# Reading an antibody interface with a DUF4936 family protein

The target, a DUF4936 family protein from Betaproteobacteria: MGYDMQTATTLFVYYKITTAQHVTTLHLLRLMAQNLKAQYRDLEIEMMQRPEVSSDGLETWMEVYRYPGGVTSEMIAKIATSAQESGLPLARKVEIFIPLV

The starting binder, an antibody Fv: VH: DVQLQESGPSLVKPSQTLSLTCSVTGDSVSSDSWSWIRKFPGNRLEYMGFVEPLGLVYYNPSLKSRISITRDTSKNQYYLDLNSVTTEDTATYYCANNNEDYWGQGTLVTVSA VL: DIVLTQSPATLSVTPGNSVSLSCRASQSILVYLHWYQQKSHESPRLLIKYALVLNSGIPSRFSGSGSGTDFTLSINSVETEDFGMYFCQQMDDDTLTFGGGTKLEIK

The site spans a target helix running through S73 to E85, a loop containing P89, L90 and A91, and a strand carrying R92 to I96. The light chain initially covers the helix and strand, while the heavy chain meets the loop, Q84 and a patch around Q21.

Binder residues are marked heavy or light, and unmarked residues belong to the target. Numbering is sequential along each chain and follows no antibody scheme. Every structure and effect described here is computed rather than measured. Each trial mutates the incumbent, the best design so far.

## Trial 1

With heavy S to A at position 33 and N to G at positions 98 and 99, predicted binding appears unaffected. The incumbent stays.

Both asparagines give up hydrogen bonds to Q84, and light D93 loses its salt bridge with K93. Heavy position 33 still only grazes L90. These polar links seem dispensable here.

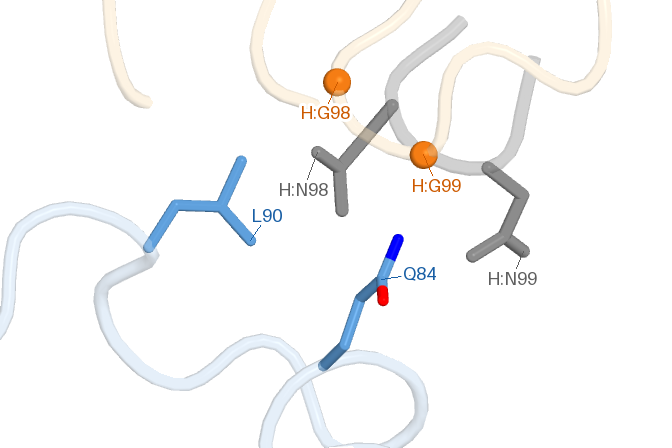
Heavy N to G at positions 98 and 99 beside Q84 and L90, with old side chains gray, new ones orange and target residues blue. In every panel, a dashed line is a polar contact in that particular model; the text counts only contacts that most of the models share.

## Trial 2

Light V to S at position 31 with Y to M at position 50 is expected to lower affinity sharply. Neither is kept.

In the incumbent, light V31 rests against S73, I76 and A77, while light Y50 covers A77, A80, T81 and Q84. The variant cannot be placed reliably, so lost nonpolar coverage of the helix is only a plausible cause.

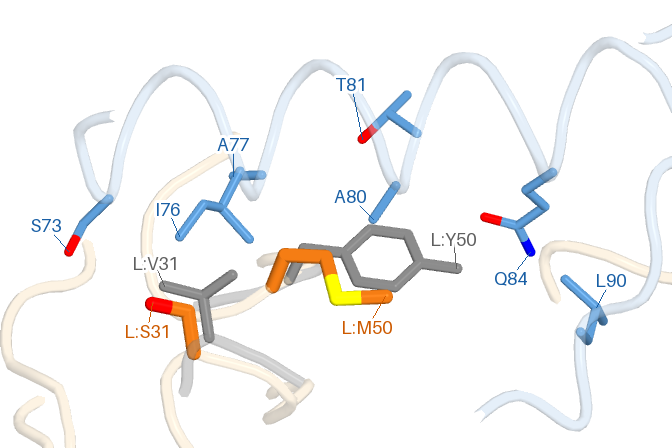
Light V to S at position 31 and Y to M at position 50, overlaid on the incumbent's pose near I76, A77 and A80.

## Trial 3

Carrying heavy S to L at position 33 and light V to I at position 31, the binder is predicted to attach far less firmly. The incumbent stays.

Both mutations add bulk, one beside L90 and the other against the helix. Crowding at either place is possible, but no dependable structure emerges to show it.

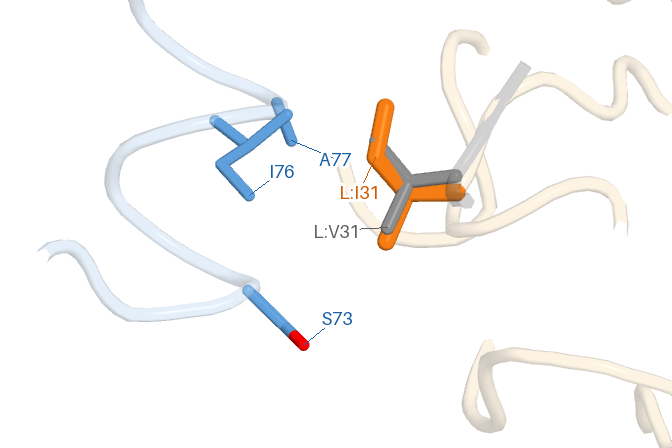
Light V to I at position 31, with S73, I76 and A77.

## Trial 4

In the presence of heavy N to D at position 99, light Y to A at position 50 and light L to I at position 52, predicted binding appears greatly diminished. All are discarded.

The binding geometry becomes uncertain. Alanine removes the ring lying along the helix, a likely cost, though the other mutations could disturb contacts with Q84 or with S73, E74 and A77.

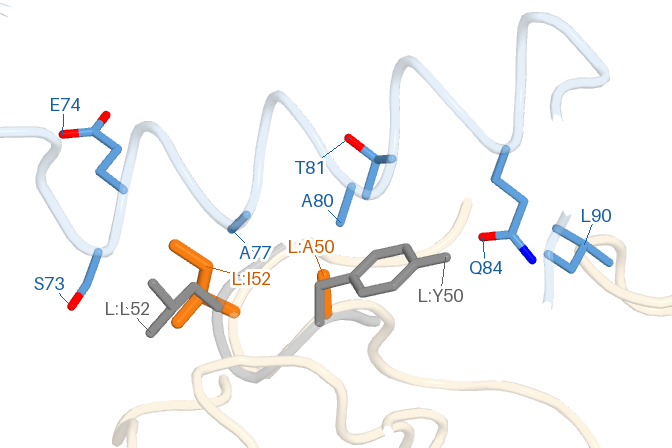
Light Y to A at position 50 and L to I at position 52, with E74, A77, A80 and T81.

## Trial 5

Heavy P to S at position 53 with light L to Y at position 52 is expected to leave affinity intact. The incumbent stays.

Serine, like proline, only brushes G87. The tyrosine keeps the leucine's contacts with S73 and A77 but loses E74, suggesting that this position has room for a ring.

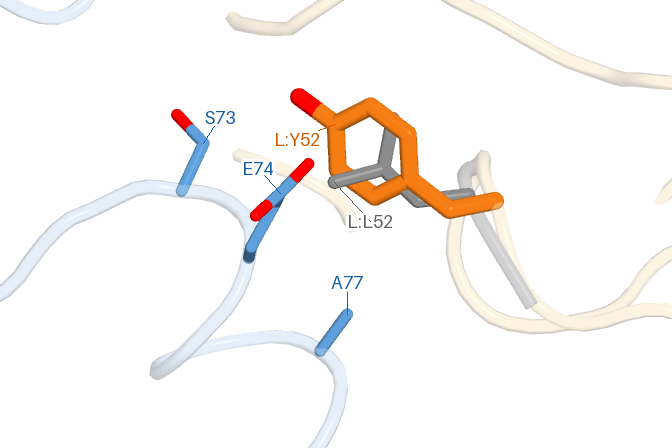
Light L to Y at position 52, with S73, E74 and A77.

## Trial 6

Carrying heavy L to D at position 54 and light L to V at position 30, the binder is predicted to attach more firmly. This becomes the incumbent.

Light V30 keeps V94 and I96 and trades E95 for I76, giving it more hydrophobic neighbours. Heavy D54 retains polar Q21 while releasing I17 and T25. Either may be a better chemical match.

Elsewhere, heavy E52 and light M91 settle against L90, and light D93 exchanges its K93 salt bridge for a backbone hydrogen bond with R92. Light Y50 loses its bond to Q84.

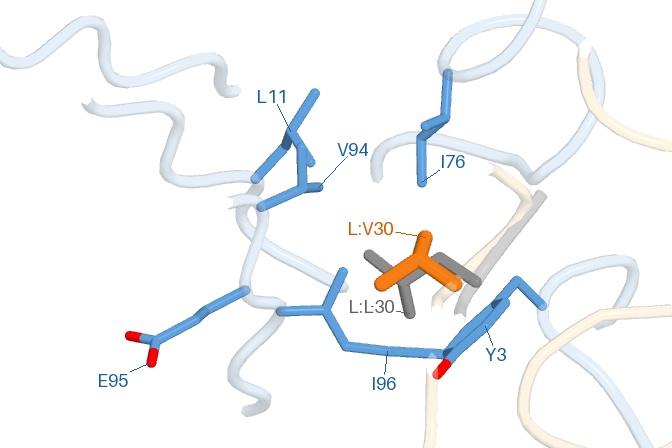
Light L to V at position 30, with I76, V94, E95 and I96.

## Trial 7

With heavy D to K at position 54 and light Y to E at position 50, predicted binding appears much weaker. Neither is kept.

No reliable arrangement is found. Glutamate would put a charge where the ring covers nonpolar A77 and A80, which is probably costly. The charge reversal beside Q21 may also contribute.

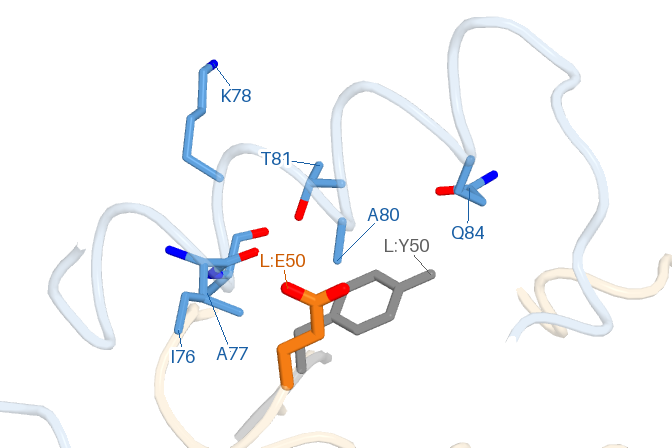
Light Y to E at position 50, overlaid on the incumbent's pose near A77, A80 and T81.

## Trial 8

Heavy E to W at position 52 with light Y to Q at position 50 is expected to lower affinity greatly. The incumbent stays.

Heavy E52 accepts hydrogen bonds from the backbone of L90 and A91, a role bulky tryptophan cannot copy. Glutamine meanwhile removes the ring from the helix. With the variant's placement uncertain, either could be responsible.

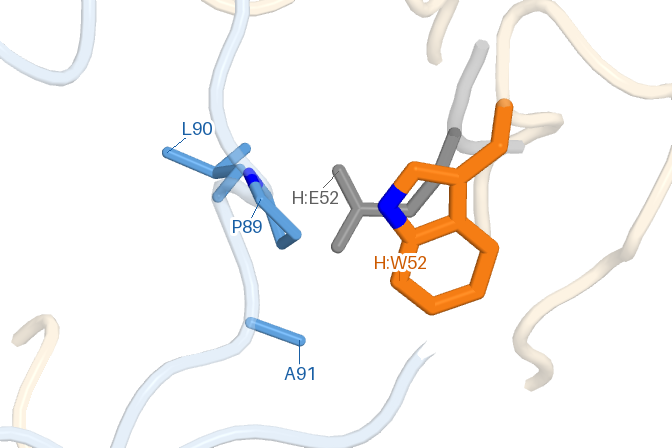
Heavy E to W at position 52, overlaid on the incumbent's pose near P89, L90 and A91.

## Trial 9

Carrying heavy E to Y at position 52 and light L to F at position 52, the binder is predicted to attach much less firmly. Both are discarded.

Again there is no trustworthy structure. Because light position 52 accepts a ring in trial 5, suspicion falls on the heavy tyrosine, which may crowd the loop at P89 to A91.

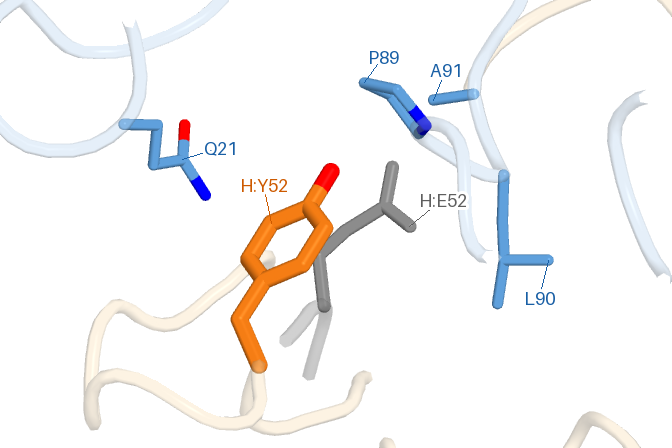
Heavy E to Y at position 52, with Q21, P89, L90 and A91.

## Trial 10

In the presence of heavy P to R at position 53, light D to G at position 93 and light L to F at position 96, predicted binding appears enhanced. All are carried forward.

Light F96 reaches L90, whereas the leucine has no stable contact, and heavy R53 lies more fully against G87. Light G93 stops touching K93 but keeps the backbone bond with R92. Light D92 gains a hydrogen bond to the V94 backbone, and the heavy N98 backbone gains one to Q84. Better burial of L90 is an attractive explanation, though no mutation is tested alone.

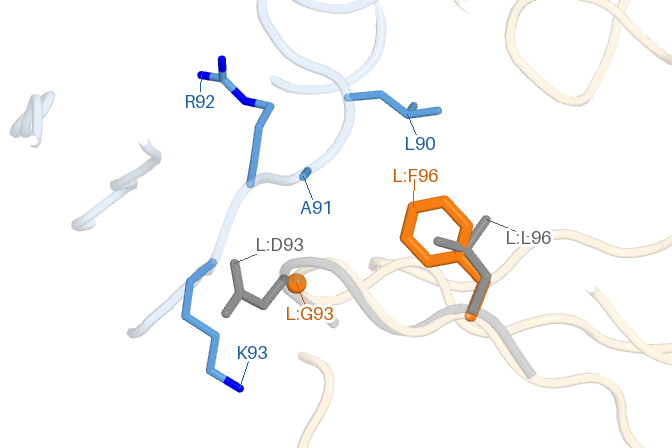
Light D to G at position 93 and L to F at position 96, with L90, R92 and K93.

## Trial 11

Light Q to D at position 27 with V to L at position 53 is expected to leave affinity about the same. The incumbent stays.

The leucine keeps A77 and extends to K78, while the aspartate loses the glutamine's glancing contact with K93. Both positions seem peripheral.

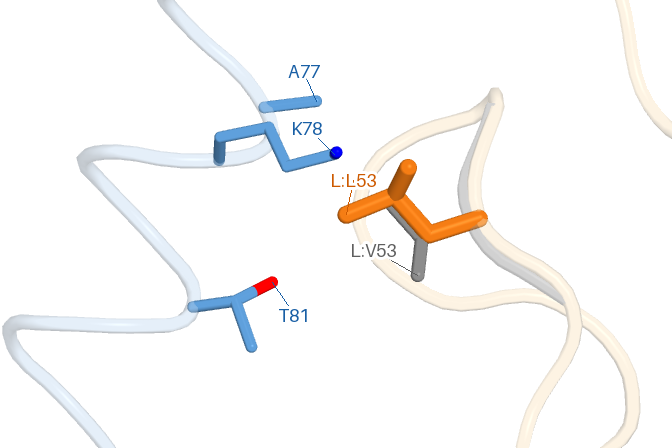
Light V to L at position 53, with A77, K78 and T81.

## Trial 12

Carrying light I to G at position 29, D to T at position 92 and G to S at position 93, the binder is predicted to attach far less firmly. None is kept.

The K93 salt bridge and the hydrogen bonds to the R92 and V94 backbone disappear. Light V30, although unchanged, leaves I76, V94 and I96. New contacts nearby apparently cannot compensate, and the mutations may reshape the loops that hold the strand.

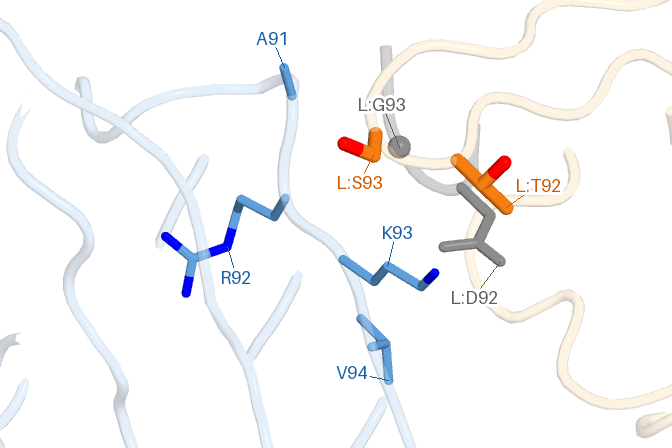
Light D to T at position 92 and G to S at position 93, with R92, K93 and V94.

## Trial 13

With heavy S to M at position 33, heavy F to M at position 50 and light Y to F at position 32, predicted binding appears unaffected. The incumbent stays.

Both methionines touch L90, though heavy position 50 loses A91. Light F32 keeps A80 and V94 and adds R92, so the tyrosine hydroxyl looks unnecessary.

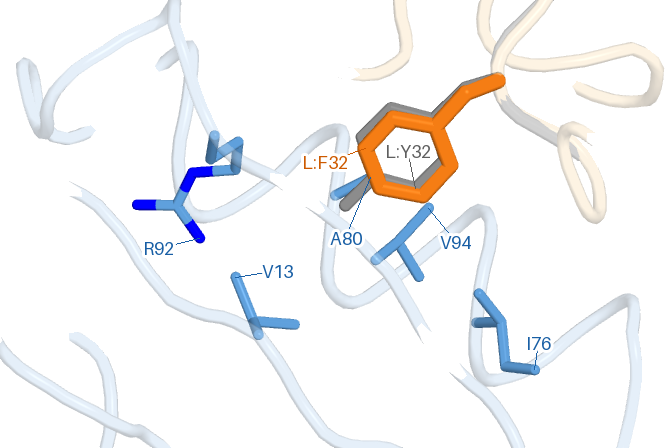
Light Y to F at position 32, with A80, R92 and V94.

## Trial 14

Heavy L to I at position 56 with N to G at position 99 is expected to leave affinity intact. Neither is adopted.

The isoleucine adds K16 and I17 to the existing contacts with T18 and L58. The glycine only skims Q84, and heavy N98 loses its backbone bond there. These changes may cancel, or each may matter little.

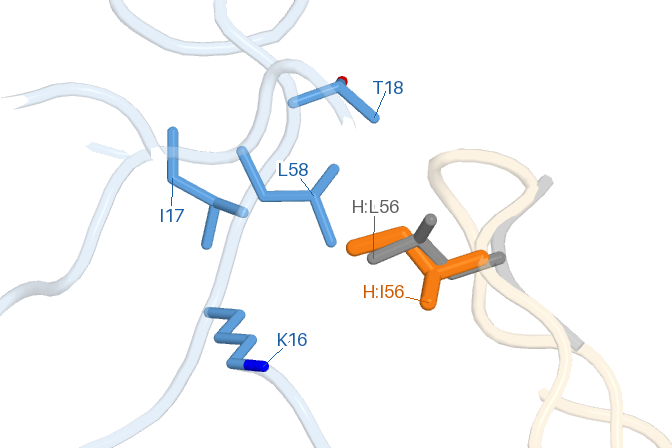
Heavy L to I at position 56, with K16, I17, T18 and L58.

## Trial 15

Carrying light V to T at position 31, Y to N at position 32 and Y to F at position 50, the binder is predicted to attach about as firmly. The incumbent stays.

Light F50 covers A77, A80, T81 and Q84, suggesting that the ring matters more than the hydroxyl. Threonine, shaped like valine, retains S73 and I76. Light N32 loses A80 and nearly leaves V94, with no evident net cost.

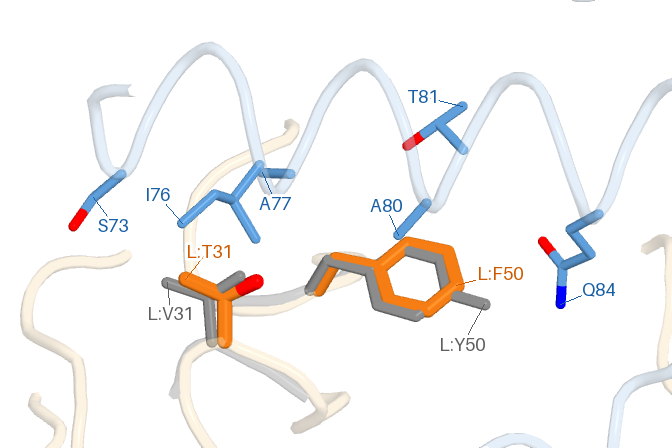
Light V to T at position 31 and Y to F at position 50, with S73, I76, A77 and A80.

## Trial 16

In the presence of heavy E to I at position 52, heavy N to Q at position 98 and light D to Q at position 92, predicted binding appears unchanged. None is adopted.

Heavy I52 keeps P89 but loses the hydrogen bonds to the loop, so bulk may better explain the results with aromatics there. Heavy Q98 preserves the bond to Q84. Light Q92 gives up the K93 salt bridge yet still bonds to the V94 backbone.

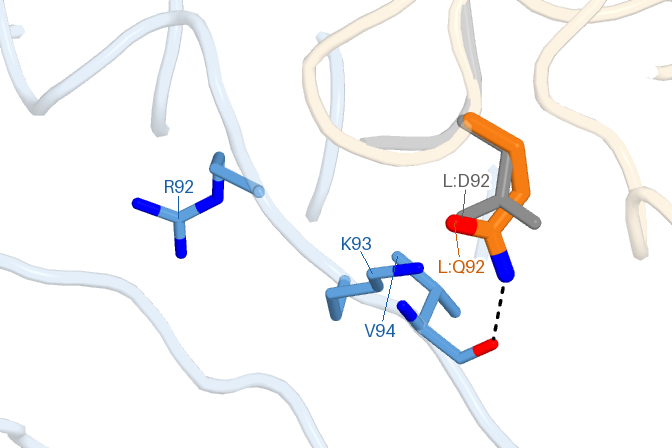
Light D to Q at position 92, with R92, K93 and V94.

## Trial 17

Heavy F to W at position 50 with light K to R at position 49 is expected to leave affinity intact. The incumbent stays.

Tryptophan covers L90 and A91 as phenylalanine does. Arginine keeps the E85 salt bridge, touches T81 and bonds to Q84, while heavy D54 loses a hydrogen bond to the T18 backbone. Both replacements seem to preserve the original roles.

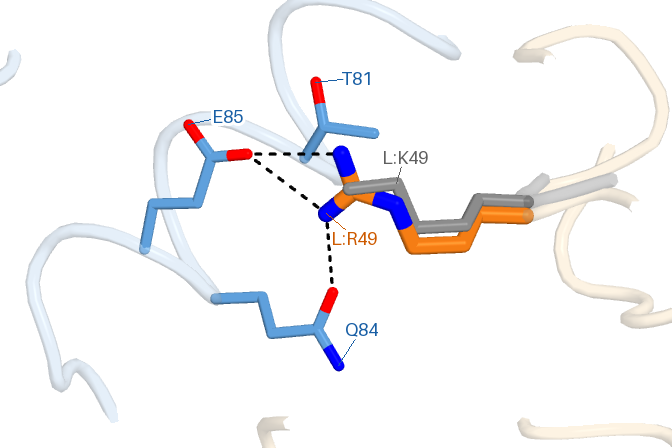
Light K to R at position 49, with T81, Q84 and E85.

## What this target wants

The best design comes from trial 10 and is predicted to bind far better than the start. It carries heavy R53 and D54 with light V30, G93 and F96.

Its sequence: VH: DVQLQESGPSLVKPSQTLSLTCSVTGDSVSSDSWSWIRKFPGNRLEYMGFVERDGLVYYNPSLKSRISITRDTSKNQYYLDLNSVTTEDTATYYCANNNEDYWGQGTLVTVSA VL: DIVLTQSPATLSVTPGNSVSLSCRASQSIVVYLHWYQQKSHESPRLLIKYALVLNSGIPSRFSGSGSGTDFTLSINSVETEDFGMYFCQQMDGDTFTFGGGTKLEIK

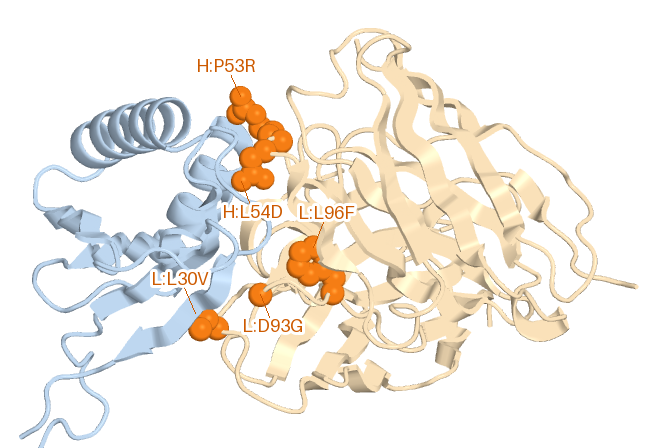
The final complex, with the target pale blue, the binder pale orange and side chains that differ from the start as orange spheres.

On the helix, the predictions favor an aromatic ring at light position 50 and a side chain of valine's size at light position 31. Along the strand, they favor compact, hydrophobic light V30 against I76, V94 and I96, with light positions 92 and 93 hydrogen bonding to the target backbone. Aspartate or glutamine serves at the former, and glycine or aspartate at the latter.

Around L90, they favor nonpolar cover from heavy F50, light M91 and light F96, with a medium-sized residue at heavy position 52. Polar heavy D54 suits the edge near T18 and Q21. Salt bridges to K93 and individual hydrogen bonds to Q84 appear optional.

The predictions argue against removing the ring at light position 50, placing an aromatic at heavy position 52, or disturbing the light loops that meet the strand. Because every trial combines mutations, each of these preferences remains an inference.